Antibody variants against the UPF0102 protein Nmul_A0195

An arginine on one of the target's helices sits at the heart of this site, within reach of both antibody chains. The target is the UPF0102 protein Nmul_A0195 from Nitrosospira multiformis, and the binder is an antibody Fv.

Target sequence: MTLRLKGNQAERYAEAFLAGHRLVLVQRNYRCRFGEIDLIMRDGETLVFVEVRMRTNRNFGDAGSSITLSKQRKVVRAARHYLLSLRTEPCCRFDAVLLSGNEGRDIEWIRNAFDVNYS

Starting design: VH: QVQLQQSGPRLVRPSQTLSLTCAISGDSISSRGYMWSWIRQSPSRGLEWLGRTYYSSGWGDKYAVSVESRITVNPDTSRNQFTLQLNSVTPEDTALYYCARARETELGEYYPDYWGQGTLVTVSS VL: QSALTQPASVSGSPGQSITISCTGTSSDVRGLNAVHWYQQHPDKAPKVLLYEDSKRPSGVSSRFSGSKSGNTASLTISGLQAEDQADYHCQSLLKLTGPVFGGGTKLTVL

Structure prediction before any mutation:
Amino acid sequence: MTLRLKGNQAERYAEAFLAGHRLVLVQRNYRCRFGEIDLIMRDGETLVFVEVRMRTNRNFGDAGSSITLSKQRKVVRAARHYLLSLRTEPCCRFDAVLLSGNEGRDIEWIRNAFDVNYS
Amino acid sequence: QVQLQQSGPRLVRPSQTLSLTCAISGDSISSRGYMWSWIRQSPSRGLEWLGRTYYSSGWGDKYAVSVESRITVNPDTSRNQFTLQLNSVTPEDTALYYCARARETELGEYYPDYWGQGTLVTVSS
Amino acid sequence: QSALTQPASVSGSPGQSITISCTGTSSDVRGLNAVHWYQQHPDKAPKVLLYEDSKRPSGVSSRFSGSKSGNTASLTISGLQAEDQADYHCQSLLKLTGPVFGGGTKLTVL
């Protein structure tokens, strides 16, 4: 439990940051057999699936800080599973929140963070 | 062997309710990992998914936006069947109606693996 | 007005290979959705041919194969036979969970 405080703390910082930008929390830590979603938020009528990551440096960038295609697929599959229980499917997007520096004080929000091209 | 047997009227008057039944044999409607679906086919629109129900922690429903205000898909566990009700029909609802079971794969995709025989429903005065 | 575009018809001679395309949009999460294929003979219900882009259910001939690149899925039928004459439908998802079918492709075997 306590060994996960950094992970939980990062998700709570990301949640607070997004709430400051008028997103509303729907659910934390959704899990299913296909994957996990750190935060589910609502931006107006749009449902936002959020991946939260801690980085050891402040570089915002390419492959070094990118969410792997394997992880993107797991998040998308989990989101699909979540959406199956809703009567209607809202507009959706996938965002990332990157936290860096000691105590996660540097926050970077990437809207539509997933490149969804199959090849 | 799973079989889906359809029944219901083939002629419906405009403004009435279209009701079809799909009886399941060889499987239980409460089996997990399946969606129980209605799909229709017309020359102008091709195959068109209408809606489905499935069992998880309870019964969940989802409907196509084009019909969501008029459609209900109901499970009936005691008779091992599910129904389609489509209210306020017009001649544009004339189509060949299928029920189908959609199977979940290991990766969380769904595909209809068994289809009913089809019921041609004409909406006409 | 299908979100998935298929050619209306294709033709081939016995023994040849043919390919049927199914193209969605490139602007959303649709590229992460699988494509499924169905064969429909006249006056019959559709029958699943391929699922998750390229997987064959038990009982489907290895003459049927599938691939996907970008936002286009392809069904290939090798060693074309007379009984392959049928309609072929692709199916994927609108957004993440809404099933959508292509307009269908009529295959004629000459």

Every structure and outcome here is a model's prediction, with nothing measured in the laboratory. Binder residues are marked HC for the heavy chain or LC for the light chain and numbered sequentially along each; unmarked residues are the target's.

The central arginine is Arg80. Around it lie a hydrophobic patch at Leu83 and Leu84, a loop bearing Glu89, and a tail bearing Tyr118. Each trial alters the reference, the best design so far, and is compared with it.

1. What happens with HC L107K + LC N33F + LC T97H? HC Leu107 in CDR-H3 rests on Arg77, LC Asn33 in CDR-L1 hydrogen-bonds to Arg80, and LC Thr97 in CDR-L3 touches Arg80, Leu83 and Leu84 while bonding to Glu89. By the model, this variant is far less likely to bind. It has no reliable pose. Rings may fit poorly where small polar groups make hydrogen bonds, but no single change can be blamed.

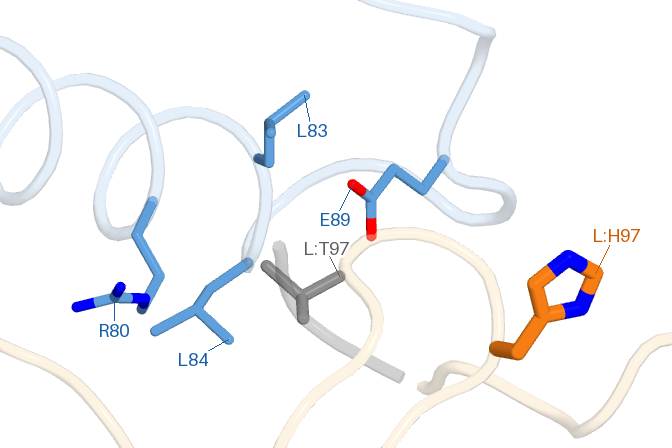
LC T97H overlaid on the reference pose, with the old side chain gray, the new one orange, and the target's Arg80, Leu83, Leu84 and Glu89 blue. These views use one predicted model apiece and draw its polar contacts as dashes; the discussion ignores those that don't recur across predictions.

2. How does a more hydrophobic CDR-H3, HC E106M + L107M + G108I, fare? Beside HC Leu107 on Arg77, HC Glu106 grazes Phe34, and HC Gly108 grazes Phe34 and Arg80. The model finds binding less likely. In a shifted pose, HC Met106 bonds through its backbone to Arg77, HC Met107 meets Arg73, Val76, Arg77 and Arg80, and HC Ile108 lies against Phe34, Arg77 and Arg80. The cost may lie elsewhere: HC Arg52 loses its bond to Leu84, CDR-L1 loses some packing, and HC Arg32 nears the like-charged Arg33.

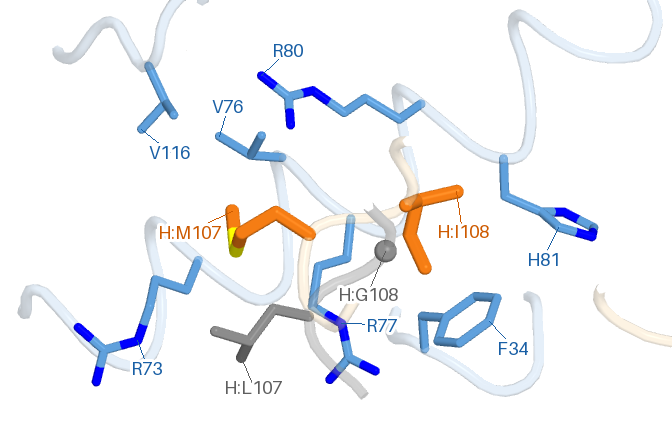
HC L107M + G108I near Phe34, Arg73, Val76, Arg77 and Arg80, with the old binder overlaid on the new pose.

3. What about HC G58N + LC G31L + LC K95G? HC Gly58 in CDR-H2 has no steady contact, LC Gly31 in CDR-L1 skims Val116 and Tyr118, and LC Lys95 in CDR-L3 lies along Glu89, bonding to its backbone. Predicted binding becomes far less likely. The model cannot place this variant with confidence. Losing the lysine's hold is one plausible cause, though the changes are not separated here.

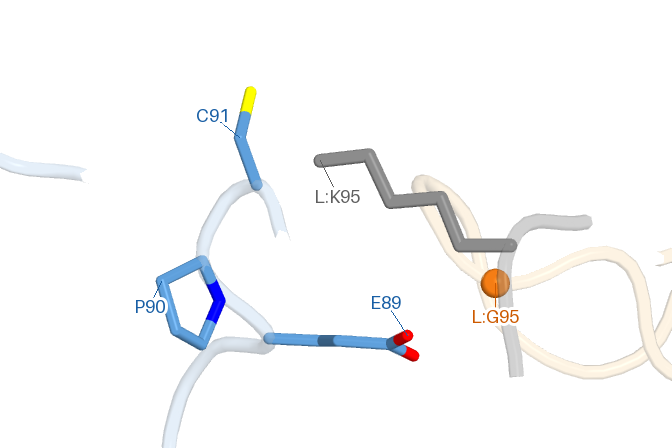
LC K95G overlaid on the reference pose beside Glu89, Pro90 and Cys91.

4. Suppose HC L107Q alone replaces the leucine on Arg77: what then? The variant is far less likely to bind, says the model. No dependable pose emerges, so we can only infer that a polar amide is costly to accommodate at this point in the loop.

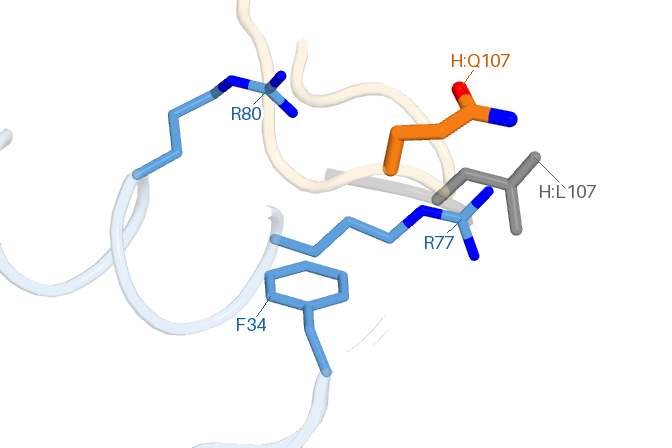
HC L107Q overlaid on the reference pose near Phe34, Arg77 and Arg80.

5. HC Arg52 in CDR-H2 hydrogen-bonds to the backbone of Leu84, so what does HC R52V do? The modelled chance of binding falls steeply, leaving no trustworthy pose. Valine is short and its side chain cannot donate a hydrogen bond, which probably leaves this edge of the interface untethered.

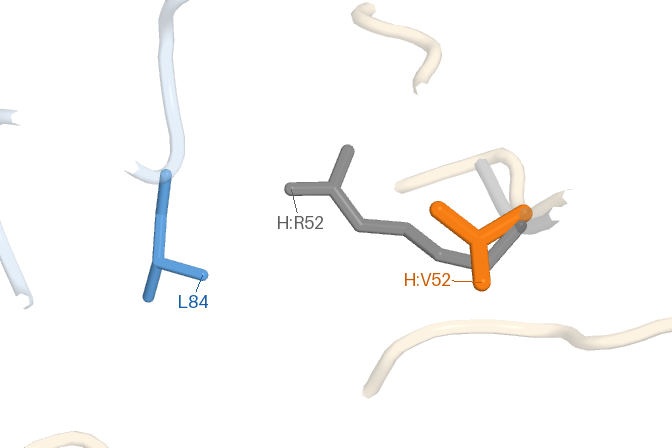
HC R52V overlaid on the reference pose beside Leu84.

6. How does LC K95Q compare, with glutamine replacing the lysine that lies on Glu89 and bonds to its backbone? Binding is far less likely, by the model, and the new contacts are uncertain. Glutamine can still donate hydrogen bonds, which suggests that lysine's reach or positive charge matters beside the acidic Glu89. The same loss could account for trial 3.

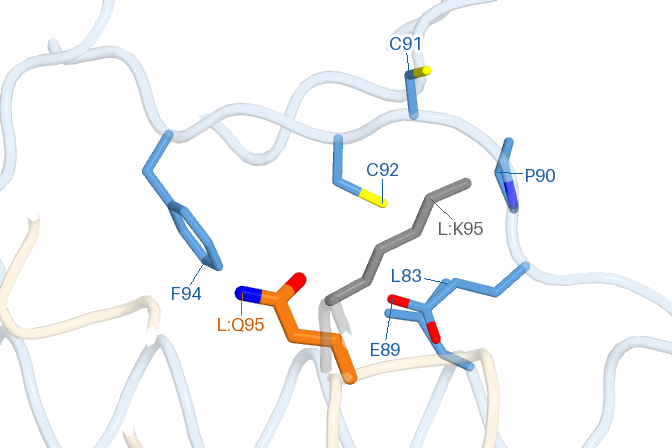
LC K95Q overlaid on the reference pose near Leu83, Glu89, Pro90, Cys91, Cys92 and Phe94.

7. What if HC L107G removes the side chain resting on Arg77? The model rates this variant more likely to bind, and it becomes the reference. HC Gly107 makes a backbone hydrogen bond to Arg80. Glycine's flexibility may let the loop reach the arginine without having to house a polar side chain such as glutamine or lysine.

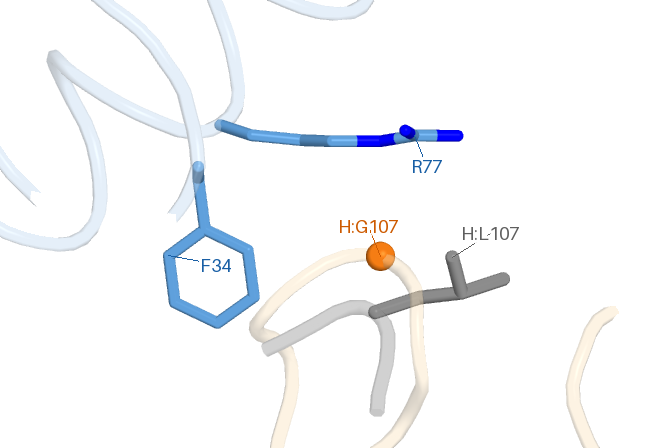
HC L107G with Phe34 and Arg77.

8. HC Tyr110 in CDR-H3 now only brushes Arg33 and Leu84; what should we expect of HC Y110E? It makes binding far less likely in the model, with no credible pose. Such faint contacts do not explain the drop. Perhaps the ring supports the loop, or another negative charge beside HC Glu109 disturbs it.

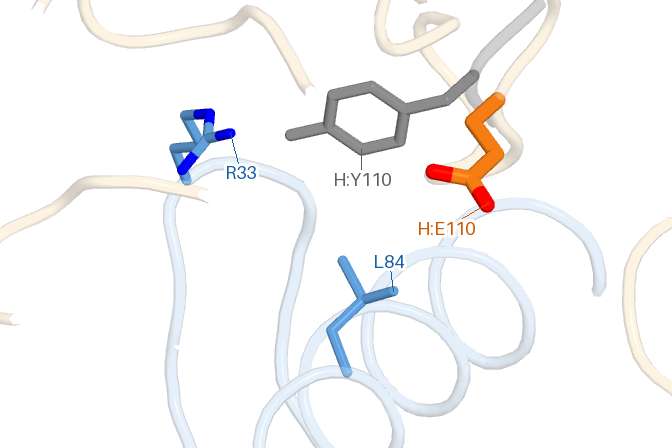
HC Y110E overlaid on the reference pose with Arg33 and Leu84.

9. And LC L94Y, at a CDR-L3 leucine that scarcely reaches Glu89? This design is predicted to be more likely to bind and takes over as the reference, keeping HC Gly107. The tyrosine has equally little contact with Glu89, so the interface offers no explanation. An effect on loop shape is possible.

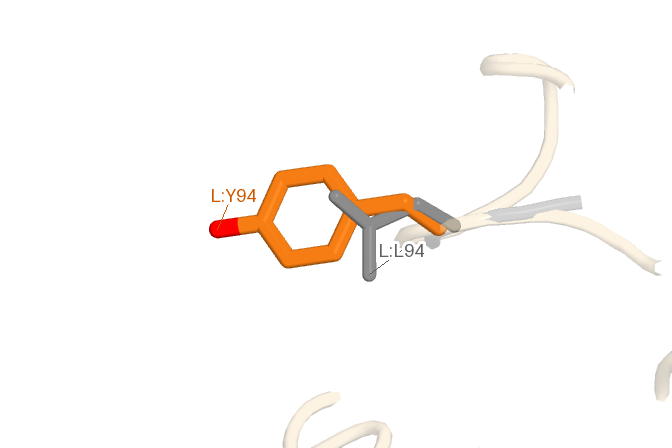
LC L94Y, with no target residue near enough to be drawn.

10. With LC Tyr94 in place, what comes of HC G107L, which returns leucine where glycine's backbone bonds to Arg80? By the model, binding is about as likely as before, and the reference stands. The pose shifts, with HC Leu107 keeping the backbone bond and lying against Arg73 and Tyr118. HC Thr105 and HC Glu109 gain bonds to Tyr118, and HC Glu104 moves its salt bridge from Arg33 to Arg77. CDR-L1 loses contacts with Val76 and Phe94, so gains and losses may cancel.

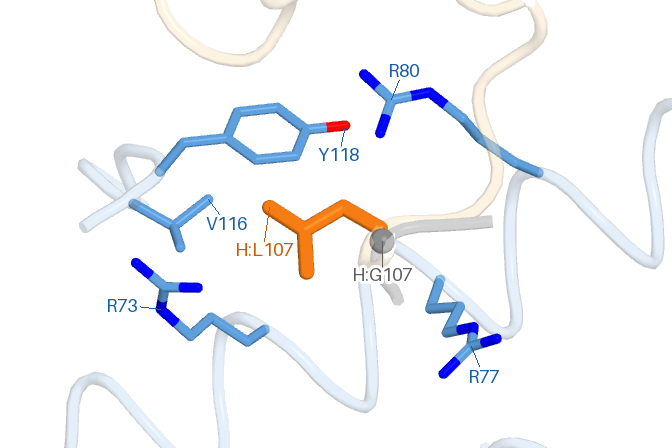
HC G107L among Arg73, Arg77, Arg80, Val116 and Tyr118.

11. What does LC G98T do to a CDR-L3 glycine at the fringe of Glu89? The predicted likelihood of binding hardly moves, and the reference is kept. LC Thr98 bonds to Glu89 through both backbone and side chain, and LC Lys95 reaches Cys91, while LC Val29 leaves Phe94. The new bonds may do little more than replace bonds to water.

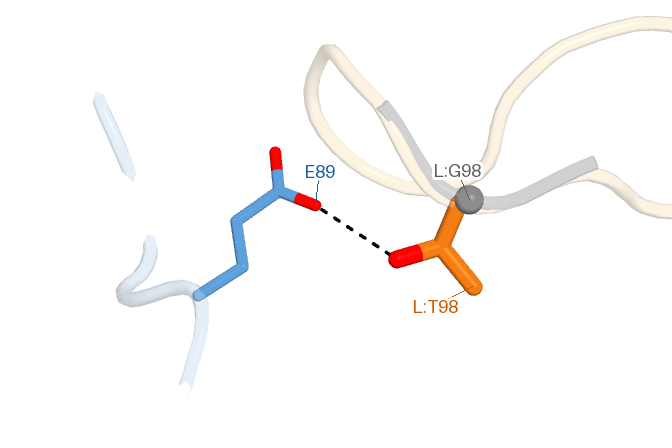
LC G98T beside Glu89.

12. LC Leu93 in CDR-L3 leans on Arg80; how does an opposite charge, LC L93E, work out? The model judges binding far less likely and settles on no pose. A salt bridge needs suitable geometry as well as opposite charges. Glutamate here may bury a poorly paired charge while giving up leucine's nonpolar contact.

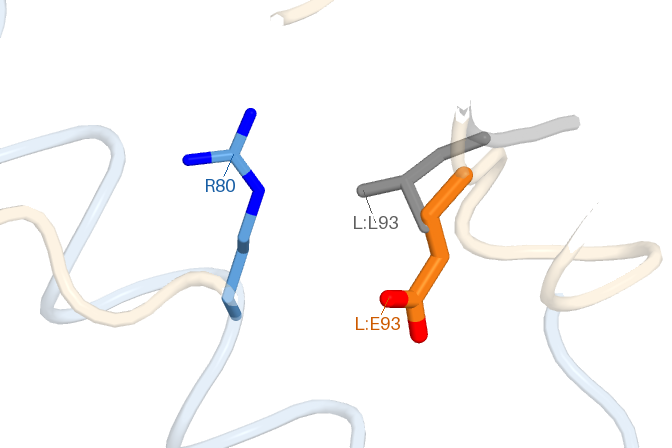
LC L93E overlaid on the reference pose beside Arg80.

13. What follows from HC S56I, at a CDR-H2 serine with no lasting target contact? The variant is about equally likely to bind, by the model, and does not replace the reference. HC Ile56 just grazes His81 and Leu84. HC Tyr54 and LC Gly31 gain bonds to the backbones of Leu84 and Asn117, respectively, perhaps offset by lost CDR-L1 packing against Val76 and Phe94.

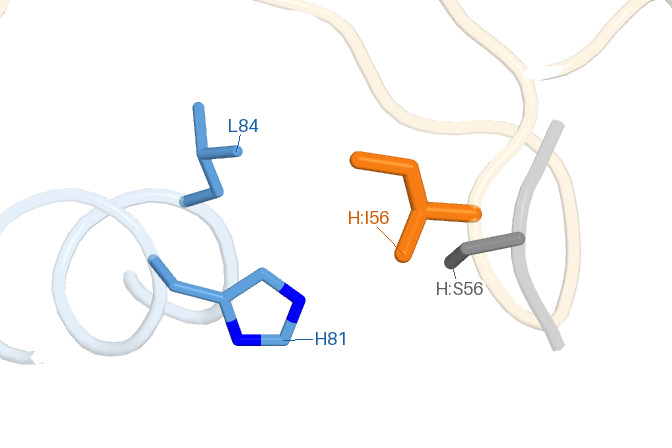
HC S56I with His81 and Leu84.

14. HC Glu109 in CDR-H3 lies against Arg80 in a salt bridge, so where does HC E109R lead? Binding becomes far less likely, according to the model. There is no firm pose to inspect, but the probable cause is that attraction to Arg80 turns into repulsion.

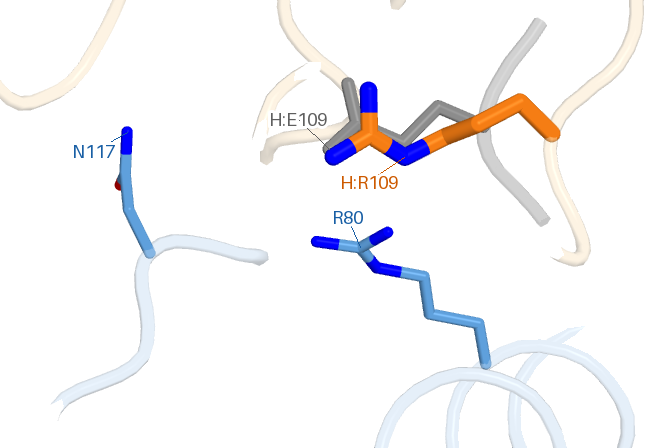
HC E109R with Arg80 and Asn117.

15. How about LC T97Y, where threonine touches Leu83 and Leu84 and hydrogen-bonds to Glu89? The model makes this variant far less likely to bind. The pose shifts and the tyrosine finds no steady contact, although HC Arg52 and HC Lys62 gain salt bridges to Glu89. A ring is probably too bulky for threonine's niche, which would also fit the histidine in trial 1.

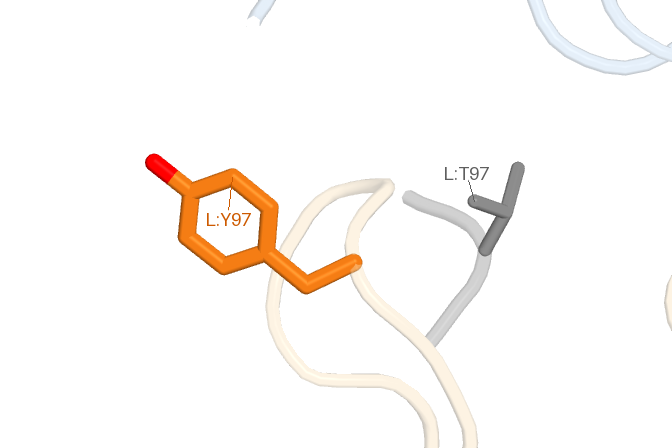
LC T97Y with the old binder overlaid on the new pose and no target residue near enough to be drawn.

16. What happens when HC S56I + HC G107L + LC G98T come together? In the reference, HC Ser56 has no steady contact, HC Gly107 bonds to Arg80, and LC Gly98 skims Glu89. The combination is more likely to bind, by the model, and becomes the reference. In a shifted pose, HC Ile56 rests on His81 and LC Thr98 bonds to Glu89. HC Leu107 meets Arg73, Asn117 and Tyr118 while keeping its bond to Arg80. Each change is about neutral alone, so they may jointly steady an arrangement that none secures separately.

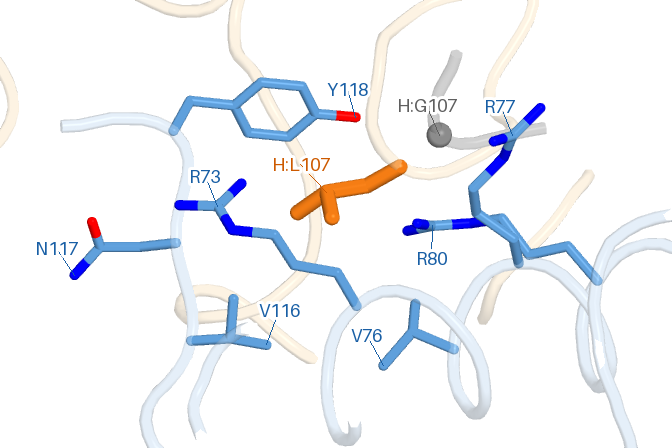
HC G107L among Arg73, Val76, Arg77, Arg80, Val116, Asn117 and Tyr118.

The design from trial 16 ranks highest, with a confidently predicted interface, and by the model it is far more likely to bind than the start. It differs from the start by HC S56I + LC L94Y + LC G98T, since HC position 107 is leucine again.

Final design: VH: QVQLQQSGPRLVRPSQTLSLTCAISGDSISSRGYMWSWIRQSPSRGLEWLGRTYYISGWGDKYAVSVESRITVNPDTSRNQFTLQLNSVTPEDTALYYCARARETELGEYYPDYWGQGTLVTVSS VL: QSALTQPASVSGSPGQSITISCTGTSSDVRGLNAVHWYQQHPDKAPKVLLYEDSKRPSGVSSRFSGSKSGNTASLTISGLQAEDQADYHCQSLYKLTTPVFGGGTKLTVL

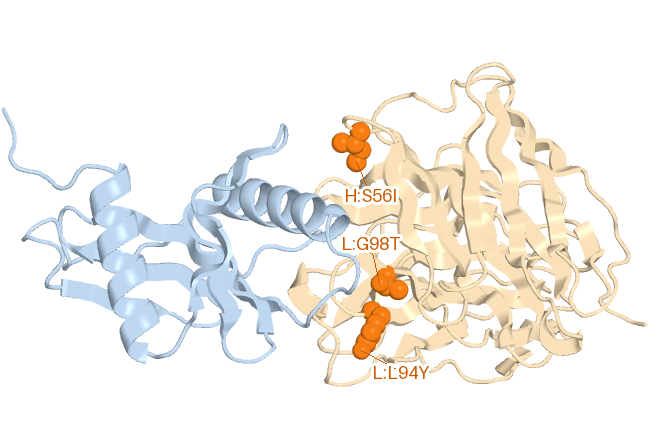
The whole final complex, with the target pale blue, the binder pale orange, and side chains that differ from the start as orange spheres.

What, then, does this target want from a binder? The predictions favor surrounding Arg80 with an acidic HC Glu109, a hydrogen-bonding LC Asn33, and backbone bonds from HC Leu107, LC Leu32 and LC Leu96. Those light-chain leucines also cover hydrophobic surface at Val76, Leu83 and Phe94. At Glu89, the predictions favor a long, positive LC Lys95 and a small, polar LC Thr97, with LC Tyr94 nearby for reasons the contacts leave open. Hydrophobic HC Ile56 and HC Leu107 and polar LC Thr98 are favored as a set, although glycine also serves at HC position 107.

The predictions argue against a positive charge at HC position 109, glutamate in place of LC Leu93 or HC Tyr110, and a bulky ring at LC position 97. They also disfavor glutamine at HC position 107 or LC position 95, valine for HC Arg52, and a wholly hydrophobic stretch at HC positions 106 to 108.